Client: How can a small helical protein grip a surface that mixes hydrophobic side chains, exposed loop backbone and charges of both signs? The target is N-(5'-phosphoribosyl)anthranilate isomerase from Pseudomonadota.

Target sequence: MRTRIKICGITCAEDAAAAVAAGADALGLIFFPQSRRMIGLDQAAAVAREVPAMVDLIGVFVDPSEGEIARVLDRIPLTLLQFHGAEPAVECDRSGLPYIKAIRMRDGIEIDKLPATYPNAGAFLLDTYHAEAVGGTGVSFDWRRARVNFSAPVILAGGLEPHNVSQALDQSGAWAVDVSTGVEVEPGRKSAEKIQAFCQAVYAWDTQATQRMKEGNGA

Starting minibinder: MSERERERIERLVEILVLQRIGVSADMKRVYKMLREGEISKEEYKRRIGPLREIYSALMSAIDALEAML

Computed backbone of the complex, before any changes:
Amino acid sequence: MRTRIKICGITCAEDAAAAVAAGADALGLIFFPQSRRMIGLDQAAAVAREVPAMVDLIGVFVDPSEGEIARVLDRIPLTLLQFHGAEPAVECDRSGLPYIKAIRMRDGIEIDKLPATYPNAGAFLLDTYHAEAVGGTGVSFDWRRARVNFSAPVILAGGLEPHNVSQALDQSGAWAVDVSTGVEVEPGRKSAEKIQAFCQAVYAWDTQATQRMKEGNGA
Amino acid sequence: MSERERERIERLVEILVLQRIGVSADMKRVYKMLREGEISKEEYKRRIGPLREIYSALMSAIDALEAML
């Protein structure tokens, strides 16, 4: 069992280096002006220099224009795009580049129809941060709702922290986890200690999940 | 699984990840050609489709191999 780890909202080279050293599989750079975690192109270039070839560098956009994507691609060696707005499939497909479609989890979302709606998405990020259907009280999202009936990879996001990620994986069966605020000291600045703790919690869950599969299967 | 078999699988994953990175770079180059008017939308679609298929196949193969570890 191997759960992929994405650290999102990286704004500086030091935090990128910390995420890479902790074993992150992907780093997210936010190119959305209203985000407190937005990164400028000069800093994004500095971050890119810290990212080895085996780590994905993901550009996160919210309802971008084609020009906004092109401007970033001219300067920053992104390996994937992430569309986190209300983008229809035709807009996500326009560049032809590999992409993640982020879905804000709300009541009435037809999760099982996502692969038909976005046939070219390489993965779906299920974002529980906006799960206001839970009464708006900050009550935890029921991660079992992220357990899907399709084969496309699922990235679980929203509210993940070192102390809850193992339970989230246990309930969701997610292919990957995404964390941003749960490993920060303040908006836009990561804690190397919390990143390490988060990655270690995922590794511990992977080890125990693998052991359970071997014992259950007699493998 | 022997240590030798594990090391072989890990090496294969590394090779496939590097190939996937190369395919992603090719996709970016073809998209840049479209944006700069070097190729038509029809030619772009003809080139990008096979690259998407290769990318998806590499992603699936990497996932399957990593599940063996």

Consultant: It has to cover the nonpolar patches while finding partners for the polar groups it buries. Every structure and outcome here comes from computation, with nothing measured at the bench.

Client: What does Y44T+M59Y, in the binder's second helix, do?

Consultant: It brings a large predicted loss. In the start, binder Tyr44 hydrogen-bonds to the backbone of target Ser95 and Gly96, while binder Met59 rests against target Trp175. The mutant cannot be placed reliably, and neither substitution can be blamed alone.

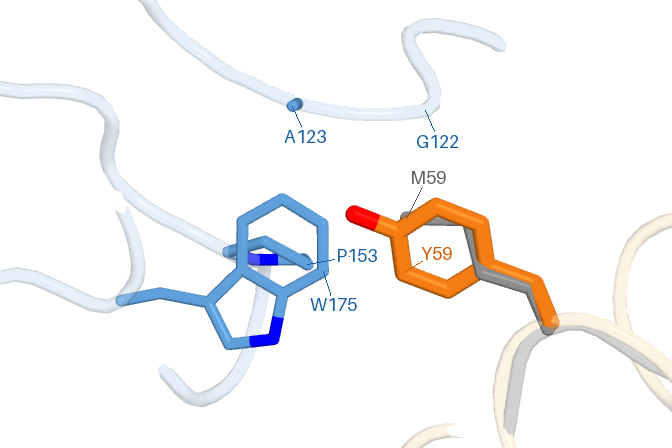
M59Y overlaid on the earlier pose near target Pro153 and Trp175, with the old side chain gray, the new orange and target residues blue. Only one of the repeated predictions is pictured each time, with dashes for its possible hydrogen bonds; a bond that most other predictions lack is treated as absent in the text.

Client: And I21D, in the first helix?

Consultant: It comes out behind the start. Binder Ile21 only grazes target Ala53 and Met54; aspartate finds no lasting partner, and the binder sits differently. A charge may be unwelcome beside that nonpolar patch.

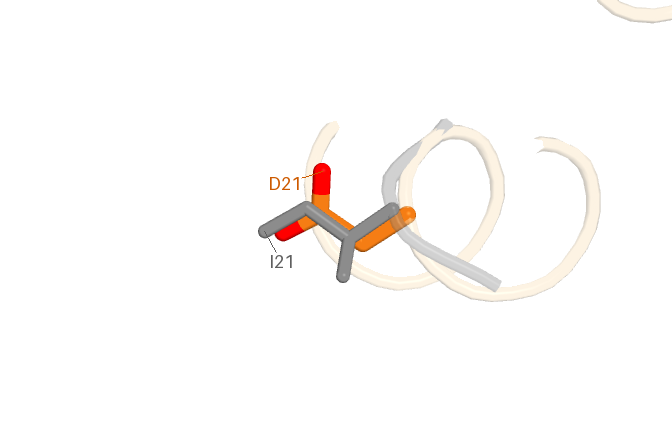
I21D, with the old binder overlaid on the new pose and no target residue close enough to draw.

Client: How does I48Q fare?

Consultant: The prediction is essentially unchanged. Binder Ile48 lies against target Gly96, which glutamine merely brushes, and binder Lys28 loses its hydrogen bond to the backbone of target Leu78. The start remains the running best.

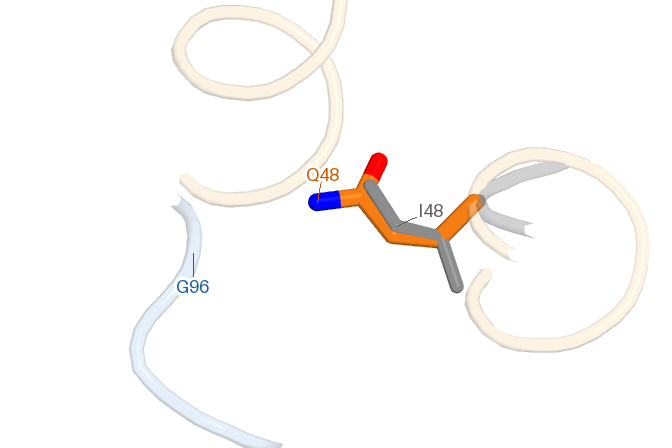
I48Q beside target Gly96.

Client: What about K28H+D63P?

Consultant: It comes out level in silico and is not kept. Binder His28 retains lysine's contacts with target Leu78 and Leu97 and adds nearby packing. Binder Pro63 still touches target Trp175 but lacks aspartate's hydrogen bond to it and salt bridge to target Arg4. Gains and losses may cancel.

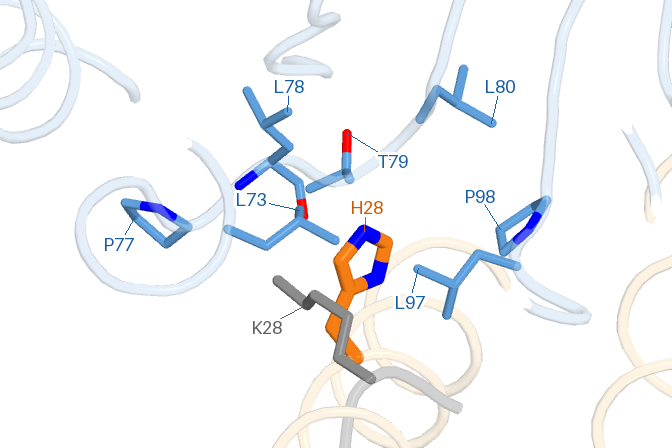
K28H among target Leu73, Leu78, Thr79, Leu97 and Pro98.

Client: What happens with Y44F+E66D?

Consultant: This mutant is predicted to bind far worse, with no dependable pose. Phenylalanine lacks the hydroxyl that binder Tyr44 offers the target backbone. Aspartate shortens the reach of binder Glu66, which pairs with target Arg2 and Arg4. Either could matter.

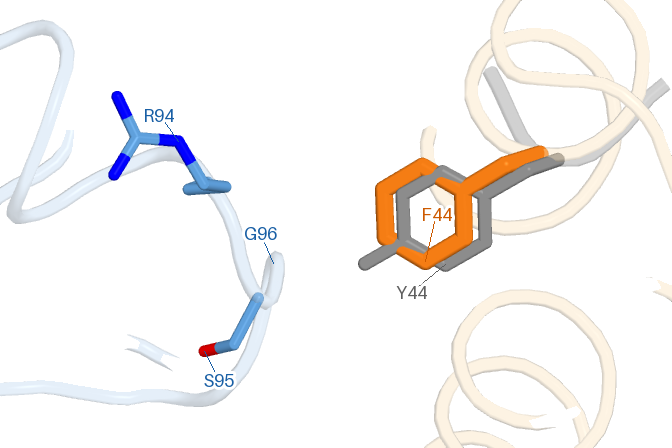
Y44F overlaid on the earlier pose beside target Arg94, Ser95 and Gly96.

Client: And E14G+M59E?

Consultant: It falls far behind in the prediction, and its placement is uncertain. Binder Glu14 originally leans on target Met54, and binder Met59 on target Trp175. Glycine may loosen the first helix, while glutamate brings charge to a nonpolar contact.

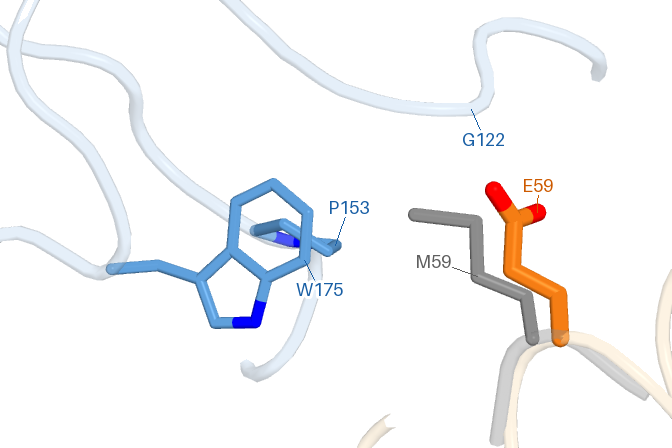
M59E overlaid on the earlier pose near target Gly122, Pro153 and Trp175.

Client: What does Y44F do alone?

Consultant: It underperforms badly in silico, leaving no trustworthy pose. Only a hydroxyl is removed, which suggests that the starting design depends on its hydrogen bonds to target Ser95 and Gly96.

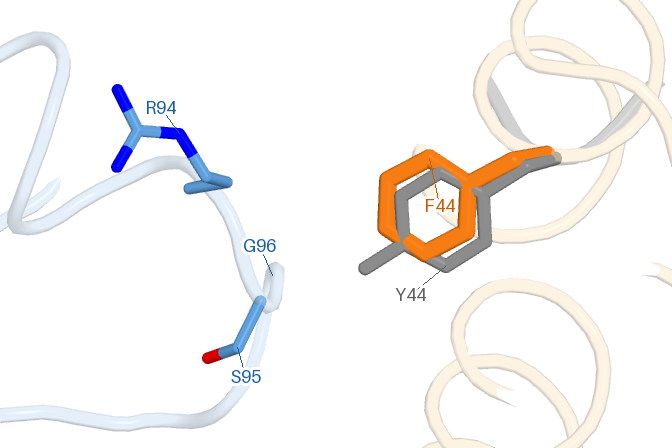
Y44F set on the earlier pose next to target Arg94, Ser95 and Gly96.

Client: How about L18F+M59I?

Consultant: That is a predicted loss. Binder Phe18 keeps leucine's contact with target Met54 and adds Ala53, but binder Ile59 loses methionine's hold on target Trp175. The shorter, branched side chain may not reach, though its effect is not isolated.

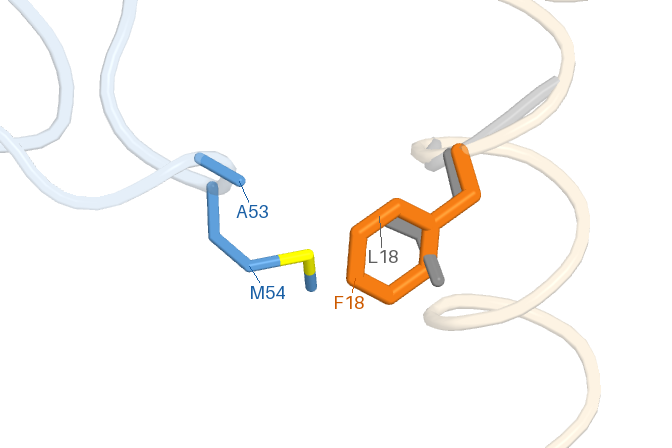
L18F against target Ala53 and Met54.

Client: And K32T+D63E?

Consultant: The predicted loss is large, so the start stays. Binder Lys32 and Asp63 originally form salt bridges with target Asp74 and Arg4, respectively. Threonine removes one charge and glutamate moves the other outward, but without a reliable pose the cause is unclear.

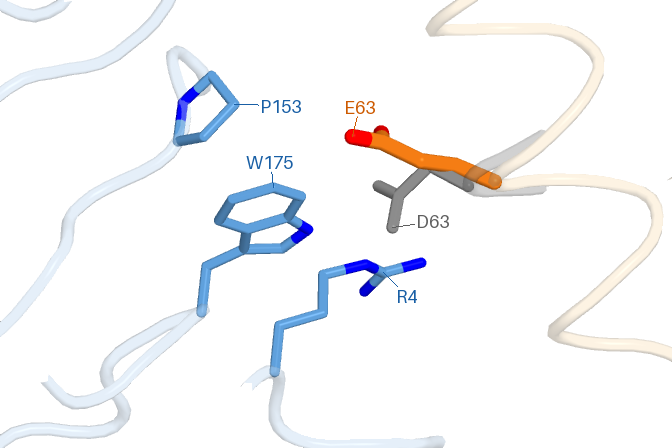
D63E near target Arg4, Pro153 and Trp175.

Client: What does Y55W do?

Consultant: It gives a large predicted gain and becomes the running best. On the second helix, binder Tyr55 packs only against target Pro98, whereas tryptophan also reaches Leu80 and Gly122. Its broader ring probably fills this nonpolar patch better. The first helix also gains packing against target Ala53, Met54 and Thr79, although binder Tyr31 loses its hydrogen bond to target Glu66.

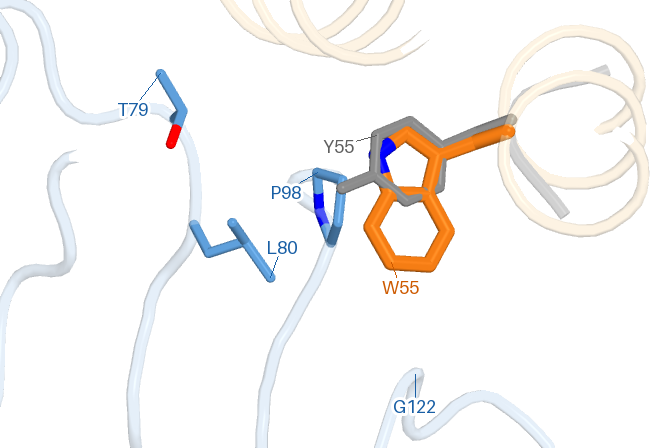
Y55W among target Thr79, Leu80, Pro98 and Gly122.

Client: What about K28R on that background?

Consultant: It comes out ahead in the prediction and is carried forward. Binder Arg28 keeps lysine's contacts with target Leu73, Leu97 and the Leu78 backbone, and adds Pro77, perhaps through its longer reach and flat tip. Elsewhere, binder Tyr31 regains its bond, binder Tyr44 bonds to the backbone of target Arg94, and binder Arg52 pairs with target Asp93.

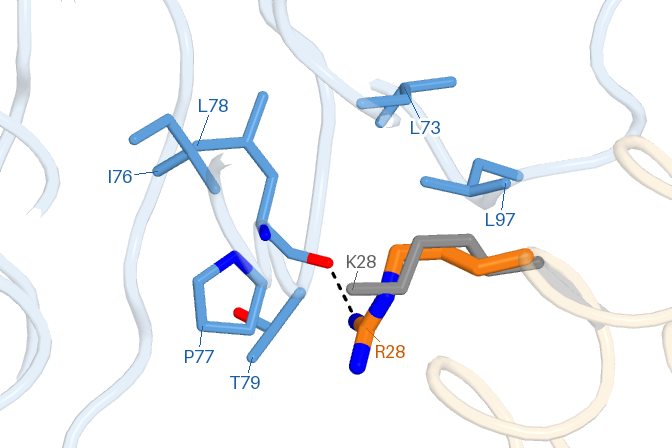
K28R beside target Leu73, Pro77, Leu78 and Leu97.

Client: And Y44F+D63V?

Consultant: The pair outperforms the running best in silico, and both substitutions stay. Binder Phe44 gives up the backbone hydrogen bonds, while binder Val63 trades polar links to target Arg4 and Trp175 for packing against Pro153 and Trp175. Binder Glu66 loses its salt bridge to target Arg2 but bonds to Trp175, and binder Leu69 engages target Arg2 and Thr210. Valine, the earlier gains or both may make the hydroxyl dispensable.

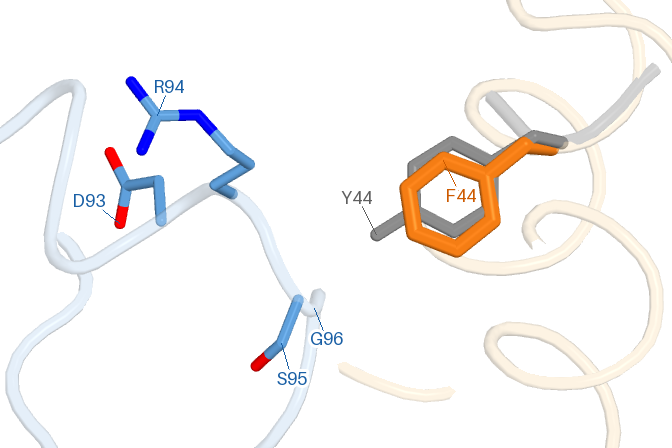
Y44F beside target Asp93, Arg94, Ser95 and Gly96.

Client: How does R35L+W55L compare?

Consultant: It is predicted to bind far worse. Binder Arg35 touches target Ala70 and pairs with Asp74; leucine does neither. Binder Leu55 keeps target Pro98 but loses Leu80 and Gly122. Both helices shed contacts, so the cost may be shared.

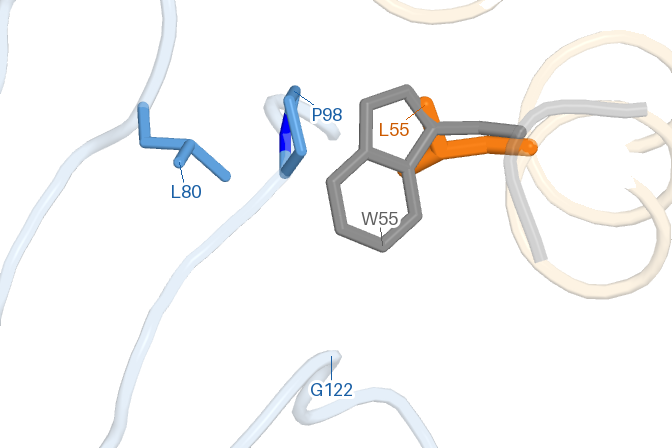
W55L near target Leu80, Pro98 and Gly122.

Client: What about R35W+E66Q?

Consultant: It underperforms in silico and adopts a different pose. Binder Trp35 leaves arginine's partners for target Ala45, Ala48, Arg49, Pro77 and the Arg75 backbone. Binder Gln66 only skims target Arg4 and Trp175. The lost salt bridges may have helped set the binder's position.

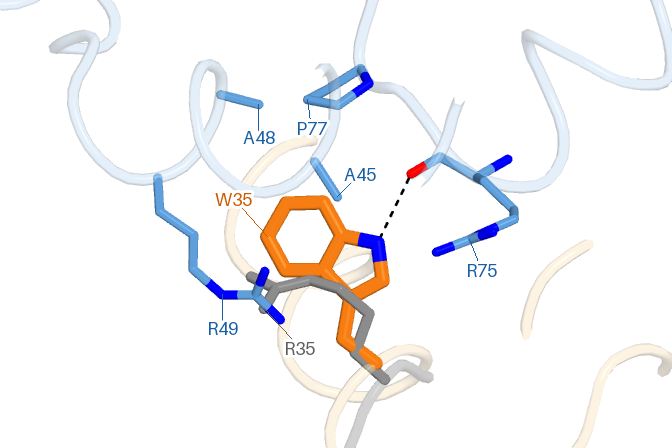
R35W near target Ala45, Arg49, Arg75 and Pro77, with the old binder overlaid on the new pose.

Client: And L18I?

Consultant: Predicted binding is about the same, and the running best stands. Either isomer at binder position 18 covers target Ala53 and Met54, so branching seems to matter little here.

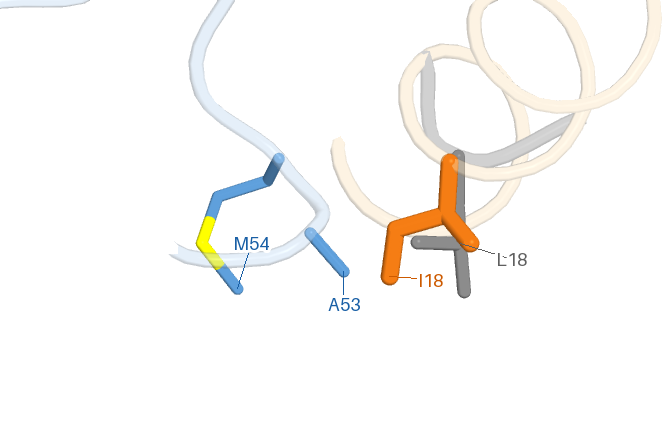
L18I against target Ala53 and Met54.

Client: What does L18W+W55V do?

Consultant: It comes out far behind in the prediction, with no credible placement. Binder Val55 is probably too small to span target Leu80, Pro98 and Gly122, while binder Trp18 may crowd target Ala53 and Met54. Their effects cannot be separated.

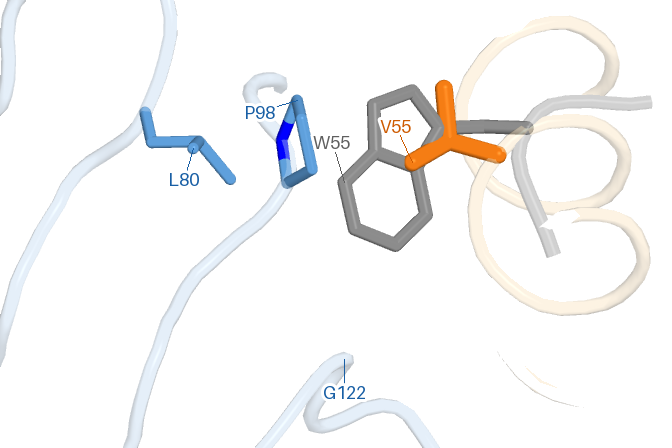
W55V near target Leu80, Pro98 and Gly122.

Client: Which design is best overall?

Consultant: K28R+Y44F+Y55W+D63V, which has a confidently modelled interface and is predicted to bind far better than the start.

Its sequence: MSERERERIERLVEILVLQRIGVSADMRRVYKMLREGEISKEEFKRRIGPLREIWSALMSAIVALEAML

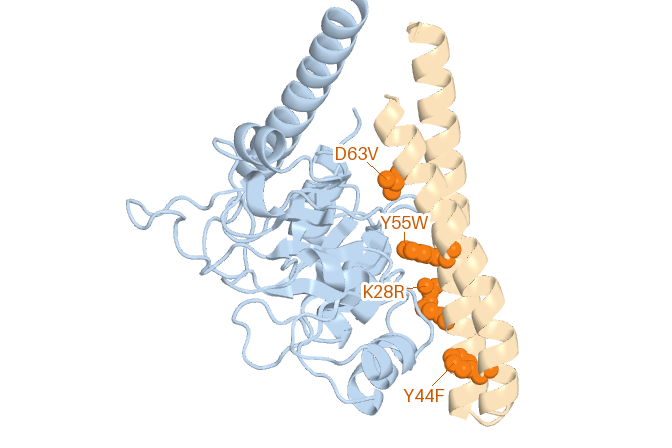
The whole final complex, target pale blue and binder pale orange, with side chains that differ from the start as orange spheres.

Client: So what does this target want from a binder?

Consultant: The predictions most clearly favor tryptophan at binder position 55, spanning target Leu80, Pro98 and Gly122, and arginine at binder position 28, along target Pro77 and Leu78. They also favor nonpolar binder residues at 18 and 21 beside target Met54. With evidence only from paired substitutions, they support binder Met59 and Val63 against target Trp175, binder Arg35 opposite target Asp74, and binder Glu66 opposite target Arg4.

They argue against aspartate at binder position 21 and, less directly, against shrinking 55, replacing Met59 or removing the charges at 35 and 66. Binder position 44 depends on context: the start needs tyrosine's hydroxyl in the predictions, while phenylalanine is accommodated alongside Arg28, Trp55 and Val63.